Mutational analysis of a minibinder against a putative Peptococcus endonuclease

The starting design is a 92-residue minibinder that sits on its target, a putative endonuclease from Peptococcus (possibly a single domain of it), by pairing one strand with a target strand and laying a helix across the adjoining sheet. All structures and effects on binding described here are computed, and none has been tested by experiment.

Target sequence: MRLLKGEGQRIVARNFAVRDGEIDIISRTKDTLIFTEVRARKFGAMVRPEDTVDARKQAKIRRTAQAWLLQHPTELACRFDVVACYEGADGSLALEYYKDAF

Starting design: EEFEEFGGPRPFRIYDANGEIIVRGEFEFELEDENELEFDIEFDPDDDDDDDEIRELIRNFINILIVIMQRILENRKLRRAFLFKIILFFLQ

Co-folded model of the target and the binder:
């Protein structure tokens, strides 16, 4: 196993908002621009990835991403990710990251 | 001034578009000087370490994790009860 420390500066924007929507985190890799929604979940709730962001919210996030791209043109591929945060029954904290969730 | 430590490694999992787990691991964080967060992350054995996509995915996850934890720590003086719930899970 390898230990990796956080390398800040891959975050492009936080809490980007327009009139009709917002995106929690915008980040990038060398070839991909990533729009991430962060959701809190209670332990024991429904845990399917598609149930964390409904279609109405997905449409708002997509429109907000389009507004970002008009302001910041790029050749990068675009992707939408979801991070779900869960409290474990033993008081632990768990994170589930869904790549390309919608 | 009392500081509450966030103990112990915490699990994370990363899933692909098909819902399959592609990375398993644990992270822990601690406050360093002046409220800087430092993360230590361990994940599954090296055979996948040469995959540049997995490395970039983990780096992006780390950046997201930094944002989440900074927001929690910035609220600690104003919302003690809220901080306890956030430490236990990203509540409310």
């Amino acid at each position: 196993m390898r230990l990796l420390k956080g390398e800040g500066q891959r975050i492009v924007a936080r809490n980007f908002a327009v009139r009709d929507g917002e995106i929690d985190i915008i980040s990038r890799t060398k070839d991909t621009l990533i729009f991430t929604e962060v959701r809190a979940r209670k332990f024991g709730a429904m845990v399917r990835p598609e149930d964390t962001v409904d279609a109405r919210k997905q449409a708002k996030i997509r429109r907000t991403a389009q507004a970002w791209l008009l302001q910041h043109p790029t050749e990068l591929a675009c992707r939408f990710d979801v991070v779900a945060c869960y409290e474990g029954a033993d008081g632990s904290l768990a994170l589930e990251y869904y790549k390309d969730a919608f | 001034e009392e500081f509450e430590e966030f103990g112990g490694p915490r699990p994370f999992r990363i899933y692909d578009a098909n819902g399959e787990i592609i990375v398993r691991g644990e992270f822990e964080f601690e406050l360093e000087d002046e409220n800087e967060l430092e993360f230590d992350i361990e994940f599954d054995p090296d055979d996948d370490d040469d995959d540049d996509e997995i490395r970039e995915l983990i780096r992006n996850f780390i950046n997201i994790l930094i944002v989440i934890m900074q927001r929690i720590l910035e609220n600690r003086k104003l919302r003690r009860a809220f901080l306890f719930k956030i430490i236990l899970f990203f509540l409310q």

The binder's first strand makes backbone hydrogen bonds to target Leu95, Tyr97 and Lys99. From the helix, binder Leu57, Phe61, Ile64, Val67 and Ile68 cover a largely nonpolar surface that includes target Ile25, Val38, Val83, Leu95 and Tyr97, while binder Asn60, Gln70 and Arg71 supply hydrogen bonds. The binder's third strand lies against the target's N-terminal segment. Every mutation is made in the binder, and each variant is compared with the baseline, the best design up to that point.

Variant 1. Alanine 17 to glutamine, phenylalanine 61 to tyrosine and isoleucine 66 to threonine together lower predicted affinity. In the baseline, Ala17 touches target Asp100, Phe61 rests on target Leu95 and Tyr97, and Ile66 meets target Gly6. Adding hydroxyl groups at the two helix positions may disturb nonpolar packing, but the variant has no reliable pose in which to check this.

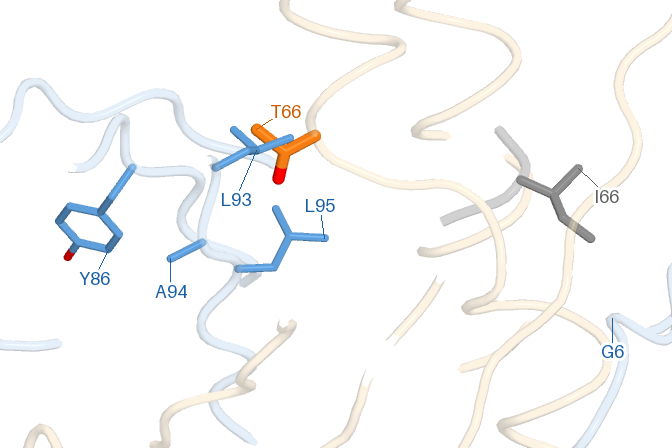
Isoleucine 66 to threonine, overlaid on the baseline pose near target Gly6 and Leu95, with the old side chain gray, the new one orange and target residues blue. Each close-up shows one of several predicted models, with close polar atoms joined by dashes; only those that persist from model to model count as bonds in the text.

Variant 2. Phenylalanine 12 to glutamine with leucine 88 to tyrosine is predicted to impair binding. Phe12, on the pairing strand, only grazes target Leu95, and Leu88 has no lasting target contact. The variant cannot be placed with confidence, and such sparse contacts do little to explain the loss.

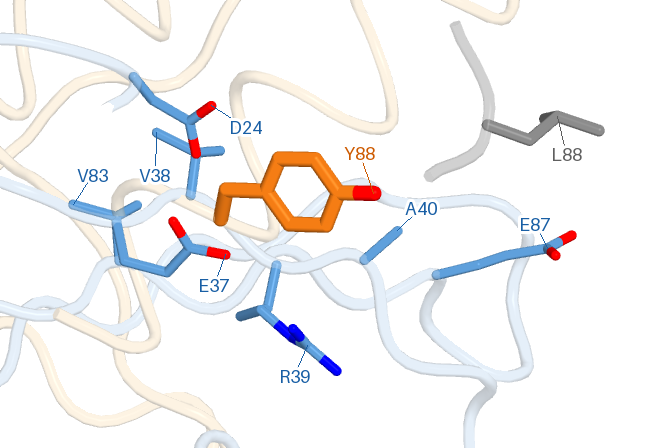
Leucine 88 to tyrosine, overlaid on the baseline pose, with target Asp24, Val38 and Val83.

Variant 3. The combination of isoleucine 62 to alanine, asparagine 63 to aspartate and leucine 88 to tyrosine ranks lower. Baseline Ile62 packs against target Leu4 and Gly6, and Asn63 against target Arg10 and Ile11. Alanine would leave less nonpolar surface for the target's N-terminal segment, although the variant's placement is uncertain and no single mutation can be blamed.

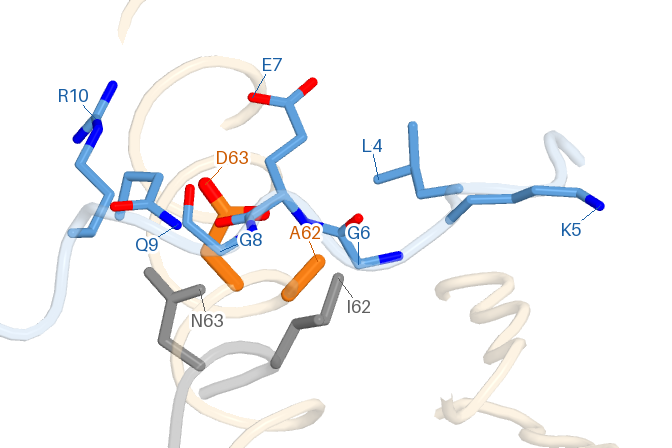
Isoleucine 62 to alanine and asparagine 63 to aspartate, overlaid on the baseline pose beside target Leu4 through Arg10.

Variant 4. Arginine 13 to glutamine plus asparagine 60 to alanine is expected to reduce affinity. Arg13 binds target Leu95 and Tyr97 through its backbone, which glutamine could also do. Asn60, however, hydrogen-bonds to target Ser27 and Tyr97, and alanine has no polar side chain to take over. This is a plausible cause, though no dependable pose emerges.

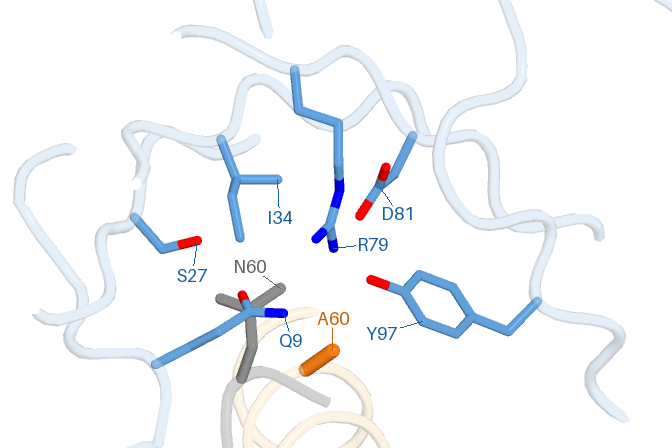
Asparagine 60 to alanine, with target Ser27, Ile34 and Tyr97.

Variant 5. With isoleucine 14 to tyrosine, phenylalanine 89 to histidine and leucine 91 to asparagine, the design comes out behind in the prediction, and its pose is unresolved. Of the three original residues, only Ile14 steadily touches the target, at Tyr97. A bulky ring may fit poorly where the compact, strand-favoring isoleucine sits.

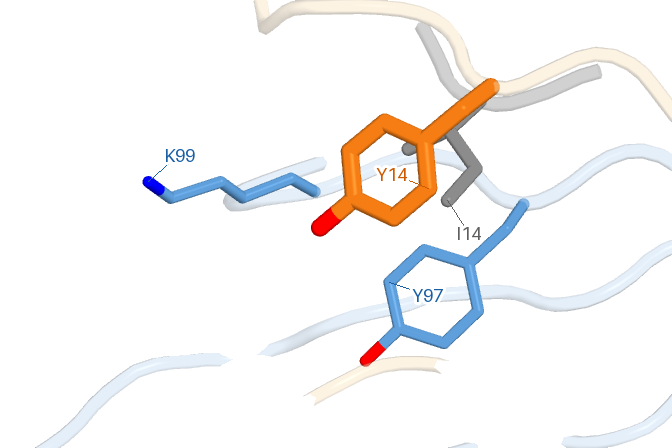
Isoleucine 14 to tyrosine, with target Tyr97 and Lys99.

Variant 6. Predicted affinity is lower for leucine 57 to phenylalanine with arginine 71 to phenylalanine. Leu57 fits against target Tyr97 and Lys99, and Arg71 hydrogen-bonds to target Asn15. The model settles on no clear arrangement, but one ring could crowd the leucine site and the other cannot donate that hydrogen bond.

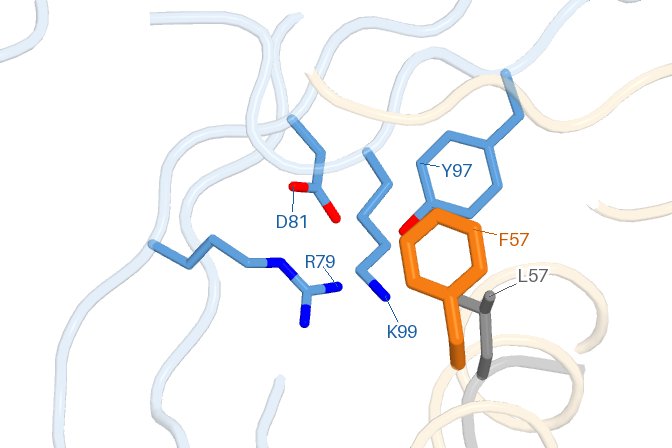
Leucine 57 to phenylalanine, with target Arg79, Asp81, Tyr97 and Lys99.

Variant 7. Glutamate 38 to glutamine and glutamine 70 to valine give a design that ranks lower and lacks a trustworthy pose. Glu38 lies against target Lys5, so neutralizing it may weaken an electrostatic attraction. Gln70 hydrogen-bonds to target Arg14, a role that valine, which is also less suited to helices, cannot fill.

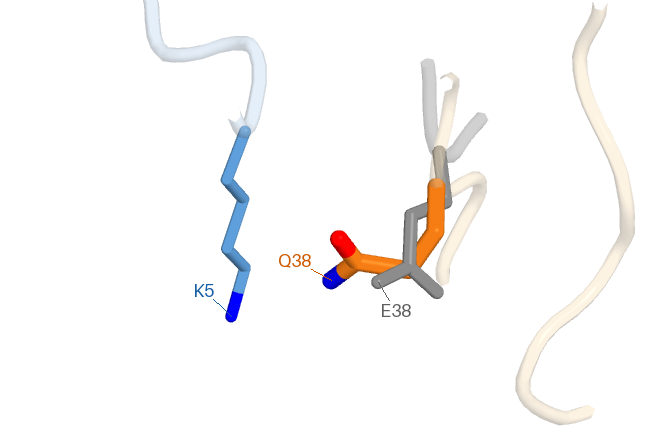
Glutamate 38 to glutamine, with target Lys5.

Variant 8. Arginine 13 to glutamate together with isoleucine 41 to valine is predicted to impair binding. Position 13 pairs with the target strand next to target Glu96, so a negative charge there could be repelled. Ile41 only brushes target Arg2, Leu3 and Leu4. With the variant's position undetermined, the charge explanation remains tentative.

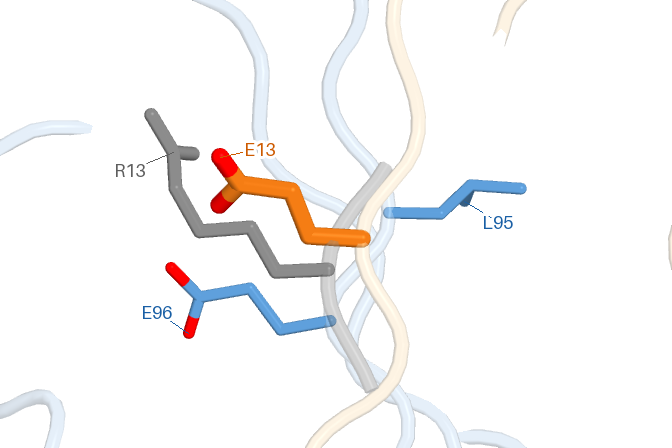
Arginine 13 to glutamate, overlaid on the baseline pose, with target Leu95 and Glu96.

Variant 9. Isoleucine 41 to phenylalanine, glutamate 56 to methionine and phenylalanine 90 to glycine are jointly expected to reduce affinity, and yield no convincing pose. Glu56 contacts target Thr29 and Lys30 but also lies near the like-charged Asp31. Any relief of that repulsion may be outweighed by losing the contact of Phe90 with target Cys85, or by added bulk at the marginal position 41.

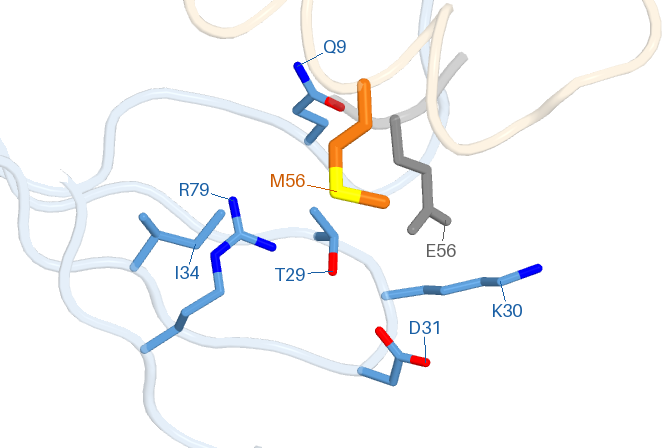
Glutamate 56 to methionine, with target Thr29, Lys30 and Asp31.

Variant 10. Arginine 10 to glutamate, arginine 59 to lysine and phenylalanine 61 to histidine put the design behind in the prediction. Binder Arg10 leans on target Leu93, and Arg59 sits near the target's own Arg10, a like-charge pairing that lysine preserves. The new contacts cannot be established, but histidine, like the tyrosine of variant 1, may be too polar to replace Phe61 against target Leu95 and Tyr97.

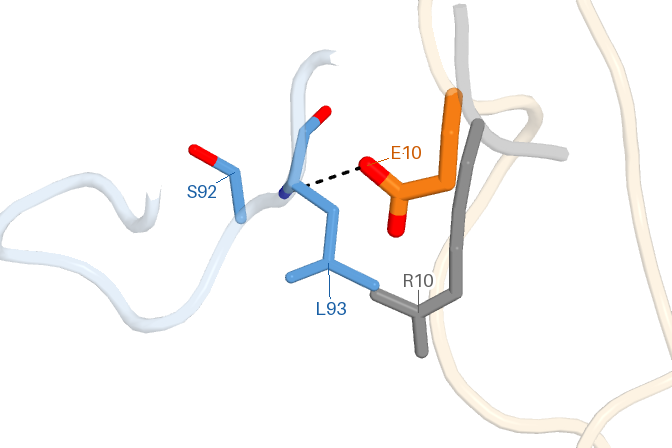
Binder arginine 10 to glutamate, with target Ser92 and Leu93.

Variant 11. Glycine 7 to proline with leucine 88 to tyrosine is predicted to improve binding. Gly7 has no stable contact, whereas Pro7 packs against target Gly91 and Ser92 and may stiffen the loop leading into the pairing strand. Tyr88, like Leu88, makes no consistent contact. The contacts thus point to proline, although it is not tested alone. Both mutations enter the baseline.

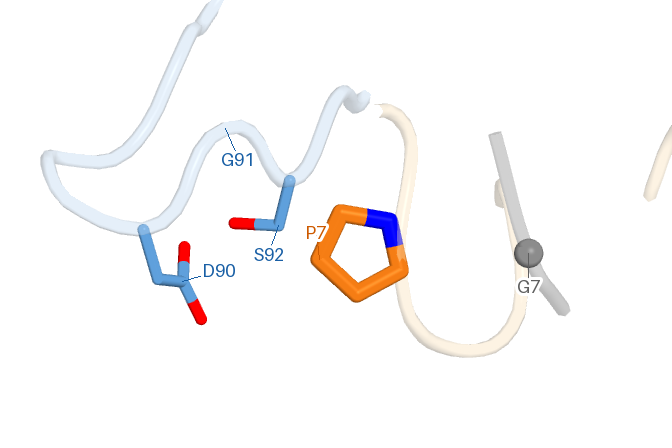
Glycine 7 to proline, with the old binder overlaid on the new pose beside target Asp90, Gly91 and Ser92.

Variant 12. Proline 7 to glycine, leucine 57 to isoleucine and arginine 71 to isoleucine make predicted affinity much lower, leaving no credible pose. The reversion removes the ring that meets target Gly91 and Ser92. Isoleucine changes the shape presented to target Tyr97 and Lys99 at position 57. At 71 it can form neither the hydrogen bond to target Asn15 nor the salt bridge to target Asp24 seen in this baseline. Any of these could contribute.

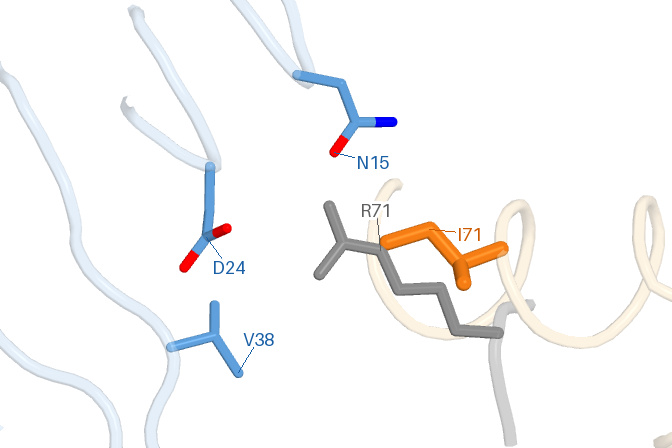
Arginine 71 to isoleucine, with target Asn15, Asp24 and Val38.

Variant 13. The set of alanine 17 to glycine, glutamate 56 to leucine and arginine 79 to glutamine ranks far lower, with its placement unclear. Ala17 only skims target Lys99 and Asp100, and binder Arg79 skims target Glu87. Glu56 touches target Thr29 near Asp31. As in variant 9, a nonpolar residue may suit this polar rim poorly, but these light contacts do not explain so large a drop.

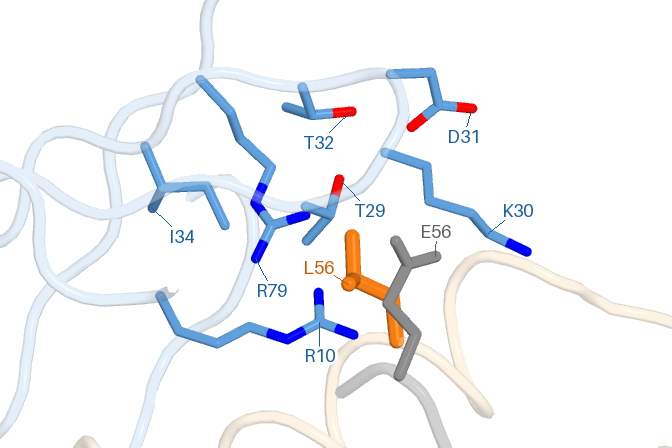
Glutamate 56 to leucine, overlaid on the baseline pose, with target Arg10, Thr29, Lys30 and Asp31.

Variant 14. Proline 11 to valine, alanine 17 to arginine and alanine 81 to aspartate are expected to enhance affinity. Valine supplies the backbone NH that proline lacks, and Val11 adds a backbone hydrogen bond with target Leu93 while retaining the bond to Leu95 and the packing on Ala94. Arg17 forms a salt bridge with target Asp100. Position 81 stays clear of the target. Elsewhere, binder Pro9 gains a backbone bond to target Leu93 and binder Tyr15 a hydrogen bond to target Glu96, while the bridge from Arg71 to target Asp24 lapses. Better anchoring at both ends of the strand probably accounts for the gain, and all three mutations are kept.

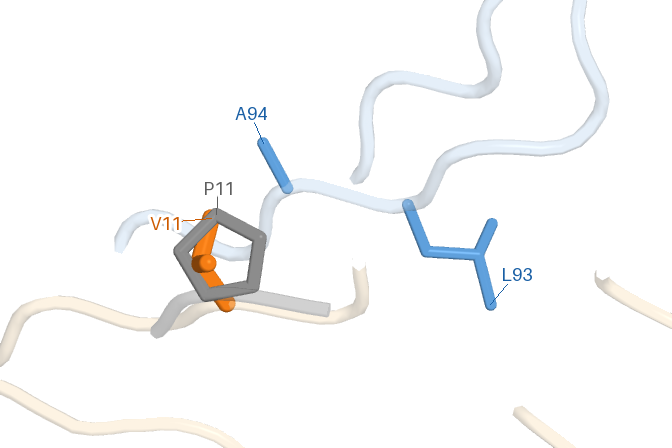
Proline 11 to valine, with target Leu93 and Ala94.

Variant 15. Tyrosine 15 to glutamine, glutamate 36 to aspartate and glutamate 53 to tyrosine leave the design far behind in the prediction, without a well-defined pose. Tyr15 packs against target Glu96 and Tyr98 and hydrogen-bonds to Glu96. Glutamine could keep the backbone pairing with target Tyr97 and Lys99 but offers no aromatic surface. This seems the likeliest cost, since Glu36 is away from the interface and Glu53 only just reaches target Lys99.

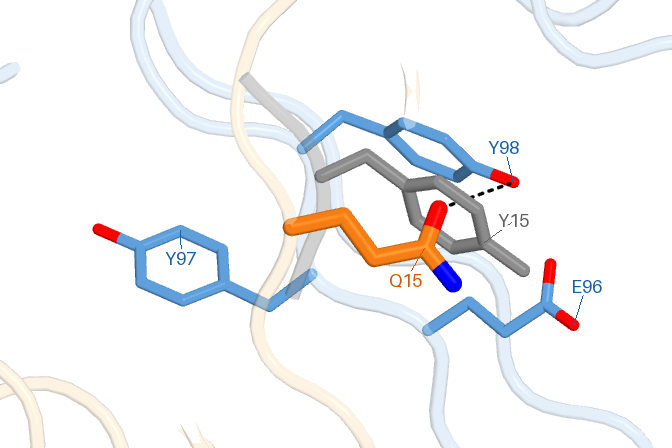
Tyrosine 15 to glutamine, with target Glu96, Tyr97 and Tyr98.

Variant 16. Phenylalanine 12 to leucine, aspartate 16 to serine and phenylalanine 39 to valine are predicted to impair binding severely. Phe12 now packs against target Leu95, while Asp16 and Phe39 make only glancing contact with target Lys99 and Leu4, respectively. No firm pose results. Shrinking two aromatic strand residues might weaken the binder's own core as well as its cover of target Leu95.

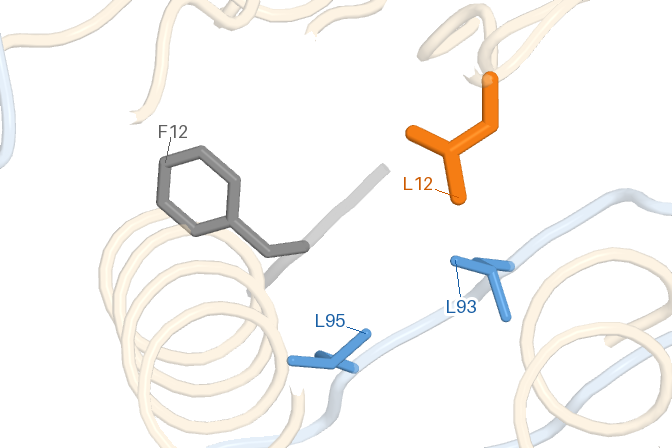
Phenylalanine 12 to leucine, overlaid on the baseline pose, with target Leu93 and Leu95.

Variant 17. Predicted affinity is higher with arginine 10 to asparagine, aspartate 49 to isoleucine and asparagine 63 to aspartate. Binder Arg10 has little contact with target Leu93, whereas Asn10 hydrogen-bonds to its backbone, apparently taking over from Pro9, whose bond disappears. Asp63 keeps the contact with target Ile11 but loses that with target Arg10, and position 49 stays off the interface. Binder Arg71 regains its salt bridge to target Asp24, and binder Leu65 reaches target Leu95. Asp63 also occurs in the lower-ranked variant 3, so its own contribution is uncertain. All three mutations are carried forward.

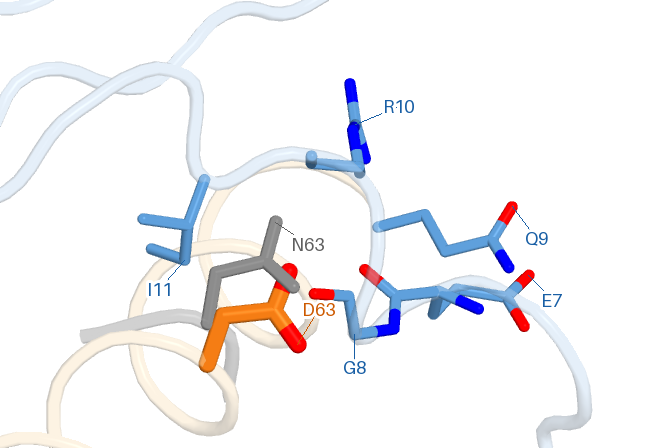
Asparagine 63 to aspartate, with target Glu7 through Ile11.

Variant 17 is the best design overall. It ranks far higher than the start and has a confidently modeled interface, carrying the new residues Pro7, Asn10, Val11, Arg17, Ile49, Asp63, Asp81 and Tyr88.

Final design: EEFEEFPGPNVFRIYDRNGEIIVRGEFEFELEDENELEFDIEFDPDDDIDDDEIRELIRNFIDILIVIMQRILENRKLRRDFLFKIIYFFLQ

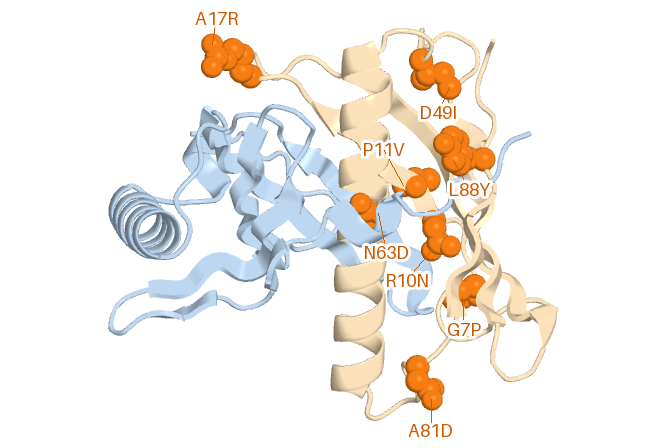
The final complex, with the target pale blue, the binder pale orange and side chains that differ from the start as orange spheres.

For this target, the predictions favor a binder strand paired along target Leu93 to Lys99. In this binder, that means a residue with a free backbone NH at 11, a compact nonpolar one at 14 and tyrosine at 15 over target Glu96 and Tyr98. Proline at 7 and a short hydrogen-bonding side chain at 10 secure one end, and a positive charge at 17, facing target Asp100, secures the other.

On the helix, the predictions favor nonpolar residues at 57, 61, 64, 65, 67 and 68 to cover the target sheet, with Asn60 bonding to target Ser27 and Tyr97, and Gln70 to target Arg14. Complementary charges line the rim of the final model, where binder Glu53, Glu56, Arg59, Arg71 and Arg76 pair with target Lys99, Arg10, Glu7, Asp24 and Glu87, respectively. Binder residues 87 to 90, including Tyr88, now lie against the target's N-terminus.

The predictions argue against polar rings at 61, loss of the aromatics at 12 and 15, and nonpolar replacements at 56, 60, 70 and 71. Because every variant combines several mutations, these preferences are inferences about individual positions.